The starting design is a 68-residue minibinder that lays one strand along a loop of its target, a META domain-containing protein from Flammeovirgaceae, and rests a helix against the neighboring target strands. Every structure here is predicted, and every statement about binding is inferred from those models rather than measured.

Target sequence: MNFLKSASIIVPLFALLSSCKSGEKVSNNSKKMTSLKSTSWELYAFEDGKAITYPDEKKVTLVFDENGKKVSGFAGCNRFFGTAKTERETISFGPMGATKMMCAEPAMGIEDKFLSMVEQTSAFEIKGDQLLLKSEEGVILTYNKGE

Starting binder sequence: MRFYDDDFYVEFYGNRMFVYFYDEYGRIQYDFYFPVPPGLSEDEAYEDFLWVRRNRHEFRDRLREIYQ

On the binder's fourth strand, Tyr33 forms a backbone-to-backbone hydrogen bond with target Ala98, while Phe32 and Phe34 meet target Phe81. The binder's helix also touches that ring through Phe59, Arg62, Leu63 and Ile66. Salt bridges join binder Arg16 to target Asp112 and binder Asp31 to target Lys100. Each candidate makes its substitutions in the best design so far, initially this starting binder.

## Candidate 1: F34Y and L63M

Binder Phe34 lies against target Leu4, Phe81, Pro95, Met96 and Gly97, and binder Leu63 touches target Phe81. What happens when the first gains a hydroxyl and the second becomes a flexible methionine?

Predicted affinity falls sharply, and no reliable binding arrangement emerges. A hydroxyl may be costly to bury in this largely nonpolar patch, though the methionine could also contribute.

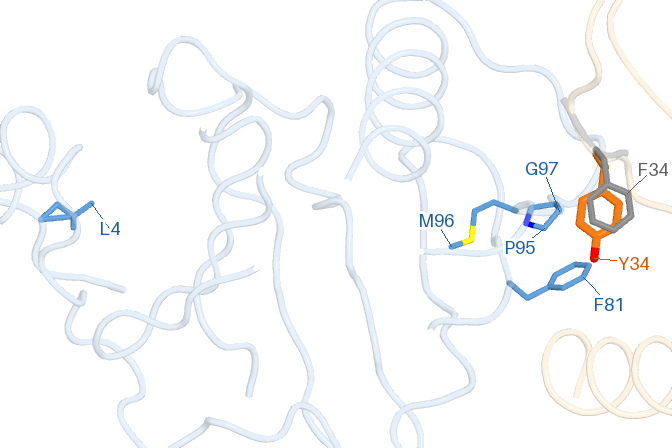
F34Y beside target Leu4, Phe81 and Pro95 to Gly97, with the old side chain gray, the new one orange and target residues blue. Throughout, dashed lines are the polar contacts of just the one model drawn; the discussion ignores those that don't recur across predictions.

## Candidate 2: W51Y and L63E

In the binder's helix, Trp51 contacts target Leu4 and Pro95, while Leu63 meets target Phe81. How do a smaller ring and an acidic side chain fare in their places?

The candidate ranks far worse and cannot be placed on the target with confidence. Reduced nonpolar coverage and a negative charge beside an aromatic ring are both plausible causes.

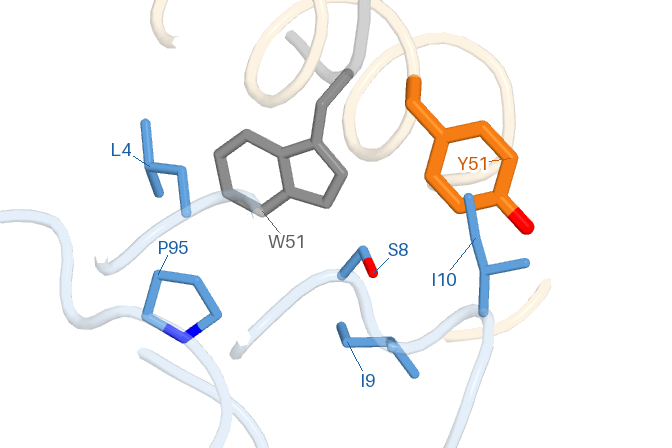
W51Y overlaid on the starting pose, near target Leu4, Ser8, Ile9, Ile10 and Pro95.

## Candidate 3: F34Y and D48N

Tyrosine again replaces binder Phe34 in its nonpolar patch, and helix residue Asp48, which only grazes target Asn2, loses its charge. What does this pairing do?

It is predicted to be strongly deleterious. Tyr34 keeps target Pro95 to Gly97 but loses Leu4 and Phe81, binder Phe59 also leaves Phe81, and Asn48 makes no lasting contact. With both F34Y candidates faring badly, the hydroxyl is the likelier cause.

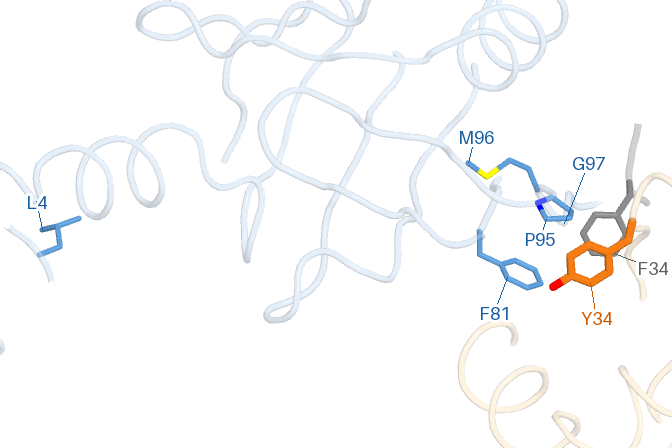
F34Y with target Leu4, Phe81, Pro95, Met96 and Gly97.

## Candidate 4: E58Q and R62L

From the binder's helix, Arg62 leans on target Lys70 and Phe81 and hydrogen-bonds to the backbone of Val71 and Gly82. Binder Glu58 just brushes target Thr83. What if both become uncharged?

The pair is predicted to diminish binding greatly, leaving the binder's position uncertain. Leucine's side chain cannot donate arginine's hydrogen bonds, which probably matters more than the conservative change to glutamine.

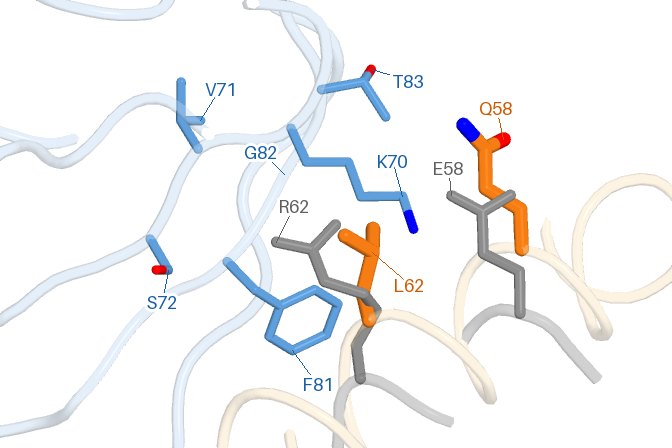
R62L and E58Q near target Lys70 to Ser72 and Phe81 to Thr83.

## Candidate 5: F32L and F59R

The binder's strand residue Phe32 and helix residue Phe59 both press against target Phe81. How does the interface respond to leucine and arginine there?

Predicted affinity drops steeply, and the model settles on no dependable complex. Removing both rings may dismantle the nonpolar enclosure around Phe81, although their separate effects are unknown.

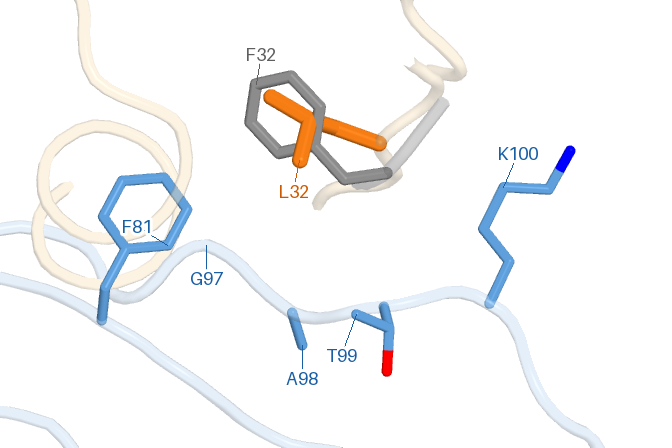
F32L overlaid on the starting pose, beside target Phe81 and Gly97 to Lys100.

## Candidate 6: M17R and F32Y

Met17, on the binder's third strand, has no stable target contact, whereas Phe32 touches target Phe81. What follows from adding a charge to one site and a hydroxyl to the other?

This design ranks much worse. The binder shifts, with Arg17 hydrogen-bonding to the backbone of target Met96 and Tyr32 touching target Phe81 and Gly97. Binder Phe34 trades target Pro95 for Leu115, so the added contacts may come at the price of a poorer overall fit.

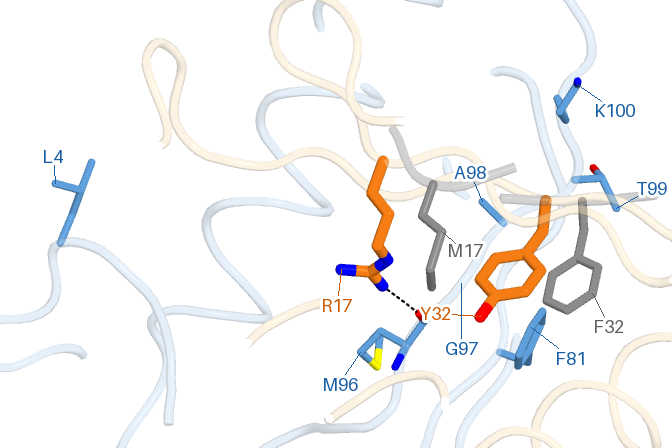
F32Y and M17R with target Leu4, Phe81 and Met96 to Lys100.

## Candidate 7: Y33N and F34T

Besides its backbone hydrogen bond, binder Tyr33 rests on target Ala98 and Thr99, and Phe34 covers the adjoining patch around target Pro95. What if both become small and polar?

A large loss of binding is predicted, with no trustworthy pose. Asparagine could in principle keep the backbone bond, so the missing aromatic surfaces are the more likely explanation.

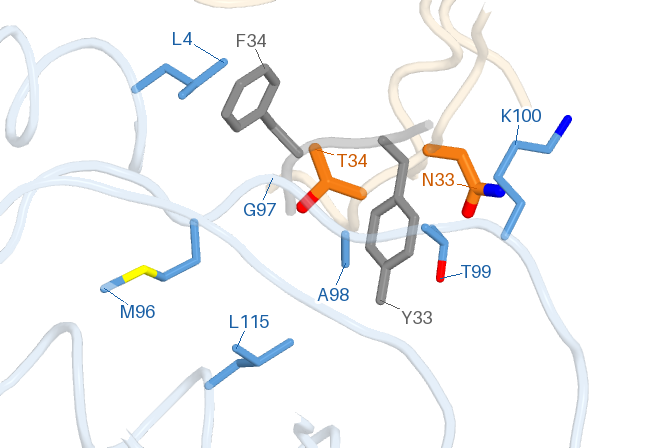
F34T and Y33N overlaid on the starting pose, with target Leu4, Met96 to Lys100 and Leu115.

## Candidate 8: F34Q and P35K

Glutamine now takes binder Phe34's place beside target Phe81, and lysine replaces its strand neighbor Pro35, which lightly touches target Leu4 and Met96. Which way does the prediction move?

Predicted affinity falls a long way, and the complex is poorly defined. A polar amide probably suits the phenylalanine's site badly, but lysine's effect cannot be separated from it.

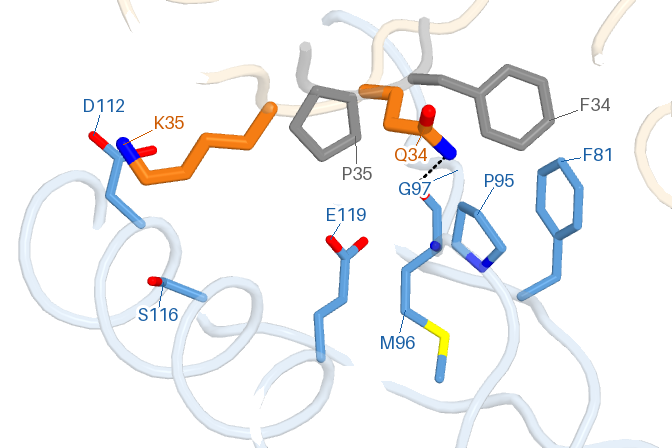
F34Q and P35K with target Phe81, Pro95 to Gly97, Asp112, Ser116 and Glu119.

## Candidate 9: E44D and R62L

On the binder's helix, Glu44 skims target Asn2, while Arg62 bonds to the target backbone and contacts Lys70 and Phe81. What comes of shortening the acid and turning the arginine into leucine?

The result ranks far worse. The binder moves, Leu62 retains only target Phe81, and Asp44 has no persistent partner. This again suggests that nonpolar contact alone cannot replace arginine's reach and hydrogen bonds.

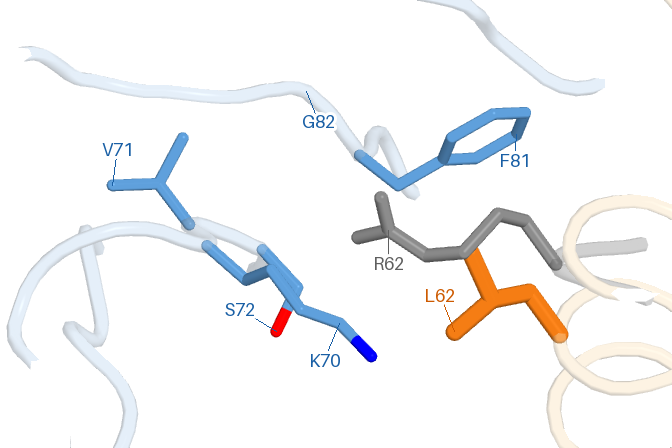
R62L beside target Lys70, Val71, Ser72, Phe81 and Gly82.

## Candidate 10: Y20E and E58K

Tyr20, on the binder's third strand, hydrogen-bonds to target Lys100, and helix residue Glu58 grazes target Thr83. What happens with an acid at the first position and a reversed charge at the second?

Together they are predicted to be highly deleterious. Glu20 scarcely reaches Lys100, and Lys58 finds no steady contact. Glutamate may be too short to exploit the opposite charge, and the reversal on the helix may carry its own cost.

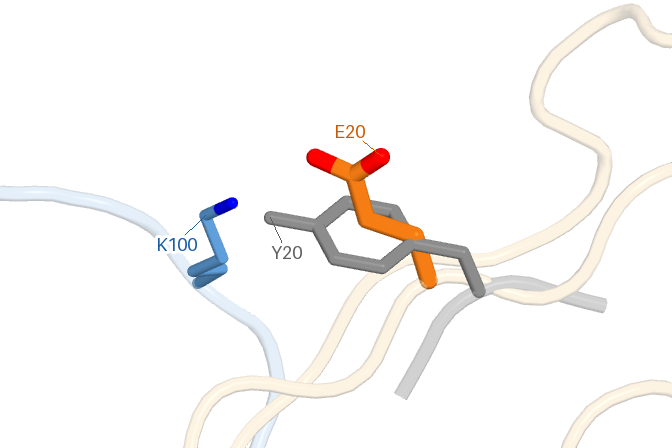
Y20E next to target Lys100.

## Candidate 11: F34W and P37I

Binder Phe34 sits among target Leu4, Phe81 and Pro95 to Gly97, while loop residue Pro37 has no regular target contact. How do a larger ring and an isoleucine compare?

They rank far worse. Trp34 keeps those contacts except Leu4, but the binder shifts: its Trp51 loses target Pro95, and its Glu58 gains a salt bridge to target Lys70. The larger ring may crowd the site, or losing proline may loosen the loop.

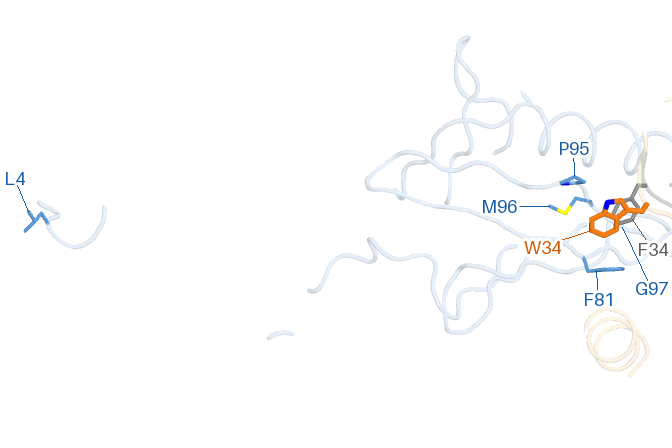
F34W among target Leu4, Phe81, Pro95, Met96 and Gly97.

## Candidate 12: E47K and R54W

Neither Glu47 nor Arg54, both on the binder's helix, touches the target consistently. What do a charge reversal and a bulky aromatic group do here?

The pair is predicted to be about neutral, so the starting design remains the best design so far. Neither new side chain engages the target steadily, which probably explains the tolerance.

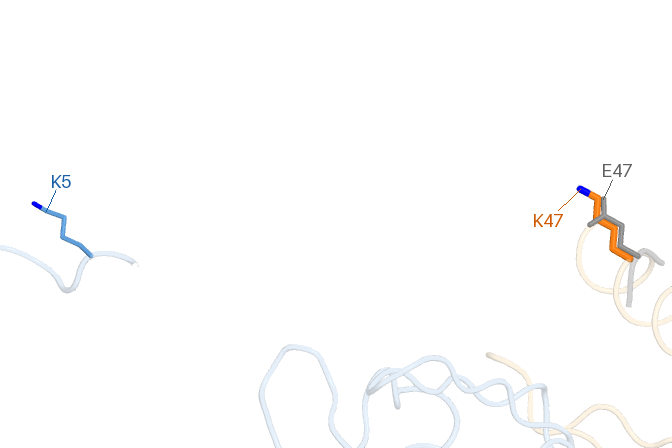
E47K shown with target Lys5.

## Candidate 13: Y33N and L63W

Binder Tyr33 lies along target Ala98 and Thr99, and binder Leu63 meets target Phe81. What is the effect of shrinking the strand residue while enlarging the helix residue?

The combination is predicted to diminish binding severely, and no convincing placement is found. Asparagine gives up tyrosine's broad surface, and tryptophan may overfill the space beside Phe81; either could be responsible.

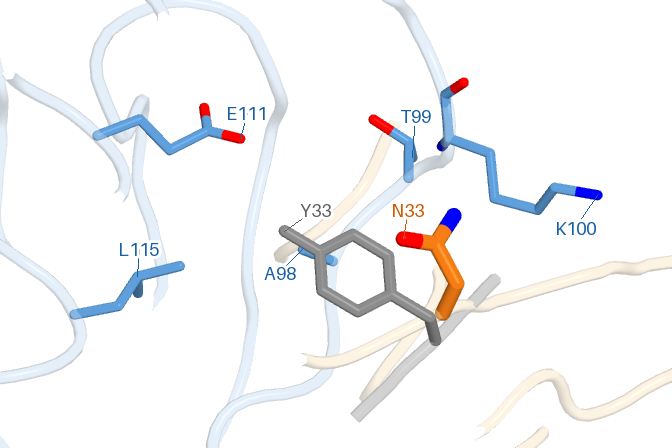
Y33N overlaid on the starting pose, with target Ala98 to Lys100, Glu111 and Leu115.

## Candidate 14: D31P and R62M

Binder loop residue Asp31 forms a salt bridge with target Lys100, and binder Arg62 bonds to the backbone of target Val71 and Gly82. How do proline and methionine fare instead?

Predicted affinity falls. Pro31 rests on Lys100 and makes a backbone-to-backbone hydrogen bond with it, but the salt bridge is gone. Met62 still touches target Lys70 and Phe81 without arginine's hydrogen bonds, a loss shared with the R62L candidates and therefore a likely cause.

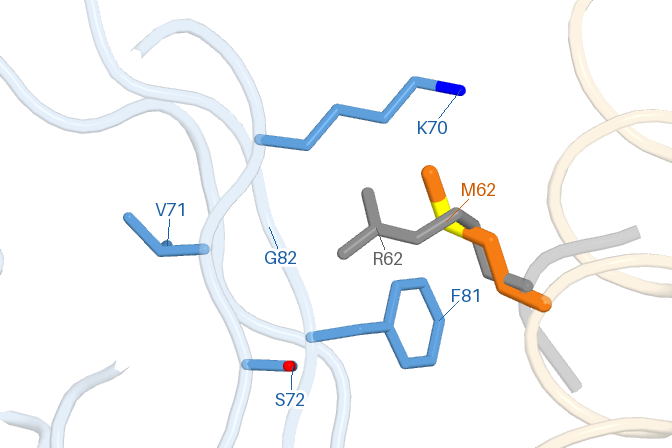
R62M beside target Lys70, Val71, Ser72, Phe81 and Gly82.

## Candidate 15: D31P and L63A

Proline again replaces binder Asp31, the partner of target Lys100, while binder Leu63, against target Phe81, shrinks to alanine. Where does this combination rank?

It ranks better and becomes the best design so far, carrying both substitutions forward. Pro31 lies against Lys100, and Ala63 only brushes Phe81. Binder Phe32 gains target Gly97 and binder Ile66 gains target Phe80 and Thr99, although binder Tyr20 loses its hydrogen bond to Lys100. Proline may stiffen the loop while alanine lets the helix settle closer, but neither is tested alone.

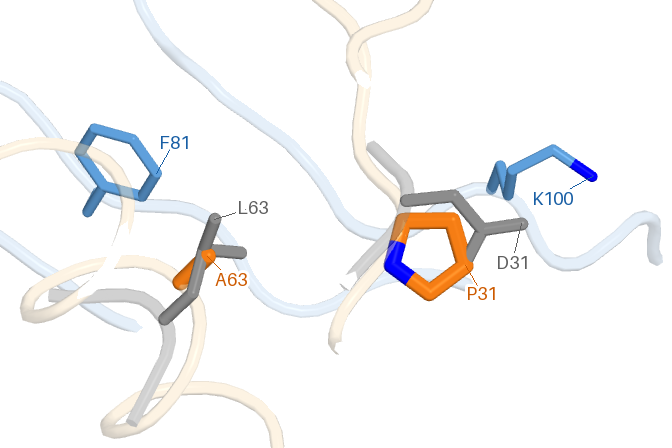
D31P and L63A with target Phe81 and Lys100.

## Candidate 16: F32W and P35A

On the binder's fourth strand, Phe32 now contacts target Phe81 and Gly97, and Pro35 grazes target Phe3 and Met96. What do tryptophan and alanine bring?

They are predicted to be strongly deleterious, with no well-supported pose. Tryptophan may be too bulky beside Phe81, though removing proline could also alter the strand.

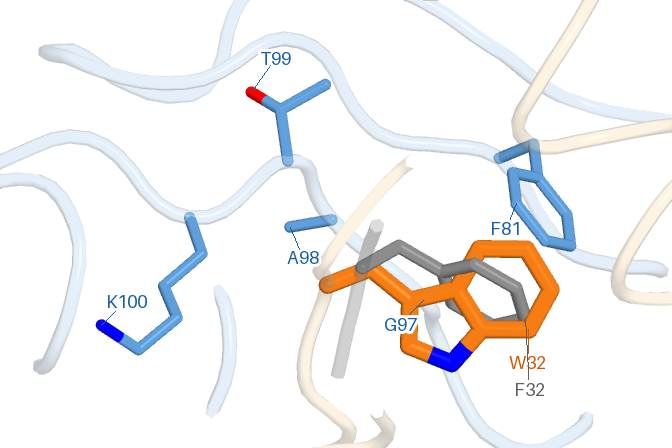
F32W near target Phe81 and Gly97 to Lys100.

## Candidate 17: E44T and A45W

In the best design so far, helix residue Glu44 touches target Asn2 and makes a backbone hydrogen bond to it, while binder Ala45 barely reaches it. What if they become threonine and tryptophan?

The candidate ranks worse and is set aside. Neither new residue holds a target contact. Losing Asn2 may account for this, as may threonine's weaker preference for helices.

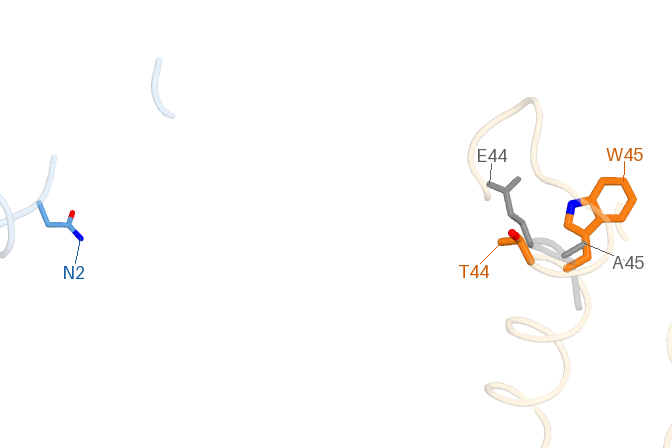
E44T and A45W with target Asn2.

## Candidate 18: F21L and P35R

Phe21, on the binder's third strand, has no sustained target contact, and binder Pro35 only skims target Phe3 and Met96. How do leucine and arginine change the picture?

The pair is predicted to boost binding, and both substitutions join the best design so far. Arg35 forms a salt bridge with target Asp112 and lies against Leu115, while binder Phe32 loses target Gly97. Arginine's long stem and charged tip seem well matched to this target helix. Leu21 makes no steady target contact, but an indirect contribution remains possible.

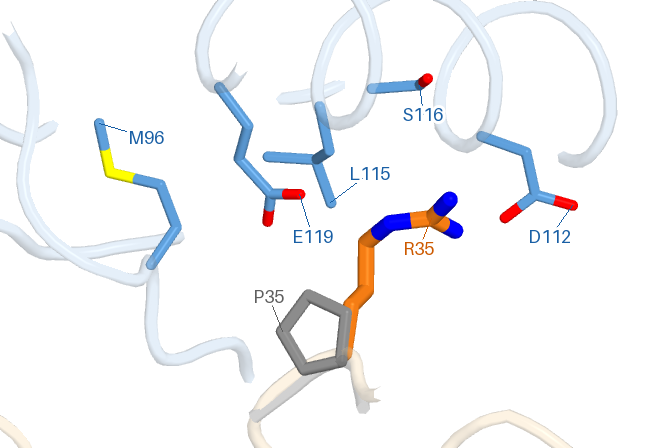
P35R with target Met96, Asp112, Leu115, Ser116 and Glu119.

## Candidate 19: F34M and Y67W

Binder Phe34 now covers target Phe81 and Pro95 to Gly97, and Tyr67 on the binder's helix touches target Thr99. What results from a flexible chain at one site and a larger ring at the other?

Predicted affinity falls, and neither substitution is kept. Met34 loses Pro95, while Trp67 keeps Thr99. Binder Arg35 and Ile66 gain target Ser116 and Ala98, respectively. Methionine probably fills the patch less completely than phenylalanine, though tryptophan may share responsibility.

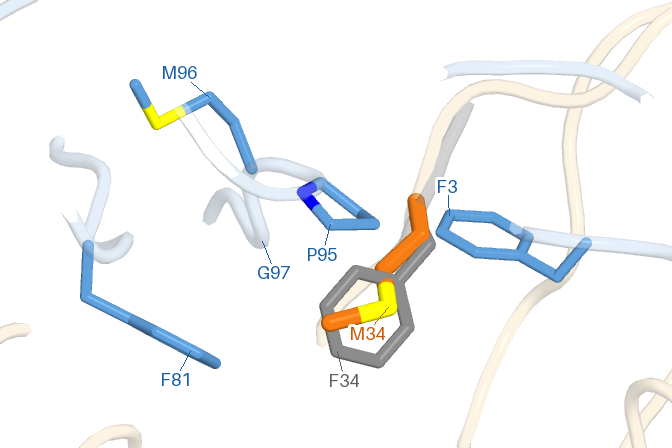
F34M among target Phe3, Phe81, Pro95, Met96 and Gly97.

## What the predictions favor

The best design overall is candidate 18, which carries F21L, D31P, P35R and L63A and ranks far better than the start.

Final binder sequence: MRFYDDDFYVEFYGNRMFVYLYDEYGRIQYPFYFRVPPGLSEDEAYEDFLWVRRNRHEFRDRAREIYQ

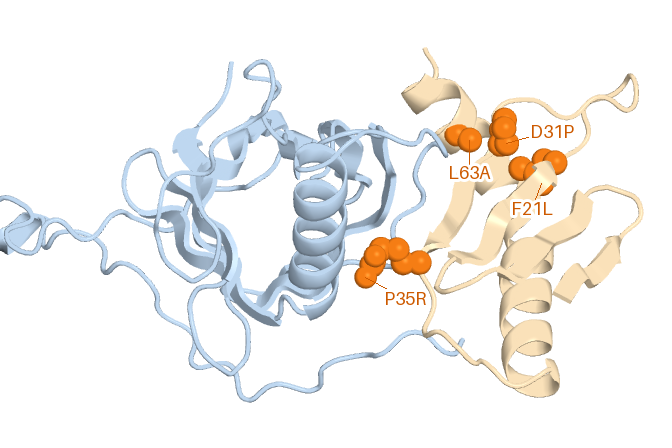
The whole final complex, with the target pale blue, the binder pale orange and side chains that differ from the start as orange spheres.

The predictions favor a closely fitted nonpolar surface around target Phe81, supplied by binder Phe32, Phe34, Phe59 and Ile66, with Trp51 covering target Pro95. Phenylalanine looks especially well suited to position 34, since every candidate with a more polar, larger or more flexible residue there ranks worse, though each also carries a second substitution. Beside it, aromatic Tyr33 pairs its backbone with target Ala98 and lies along that loop.

Among polar contacts, the models favor arginine at binder position 62, bonding to the backbone of target Val71 and Gly82, and at position 35, joining binder Arg16 at target Asp112. They also favor proline at 31 together with a small alanine at 63, and retaining Tyr20 beside target Lys100.

They argue against resizing the central aromatic residues or making them polar, replacing Arg62 with a nonpolar side chain, and putting charge at binder positions 59 or 63. New contacts that come with a shifted binder also deserve caution, because every such shift here accompanies lower predicted affinity.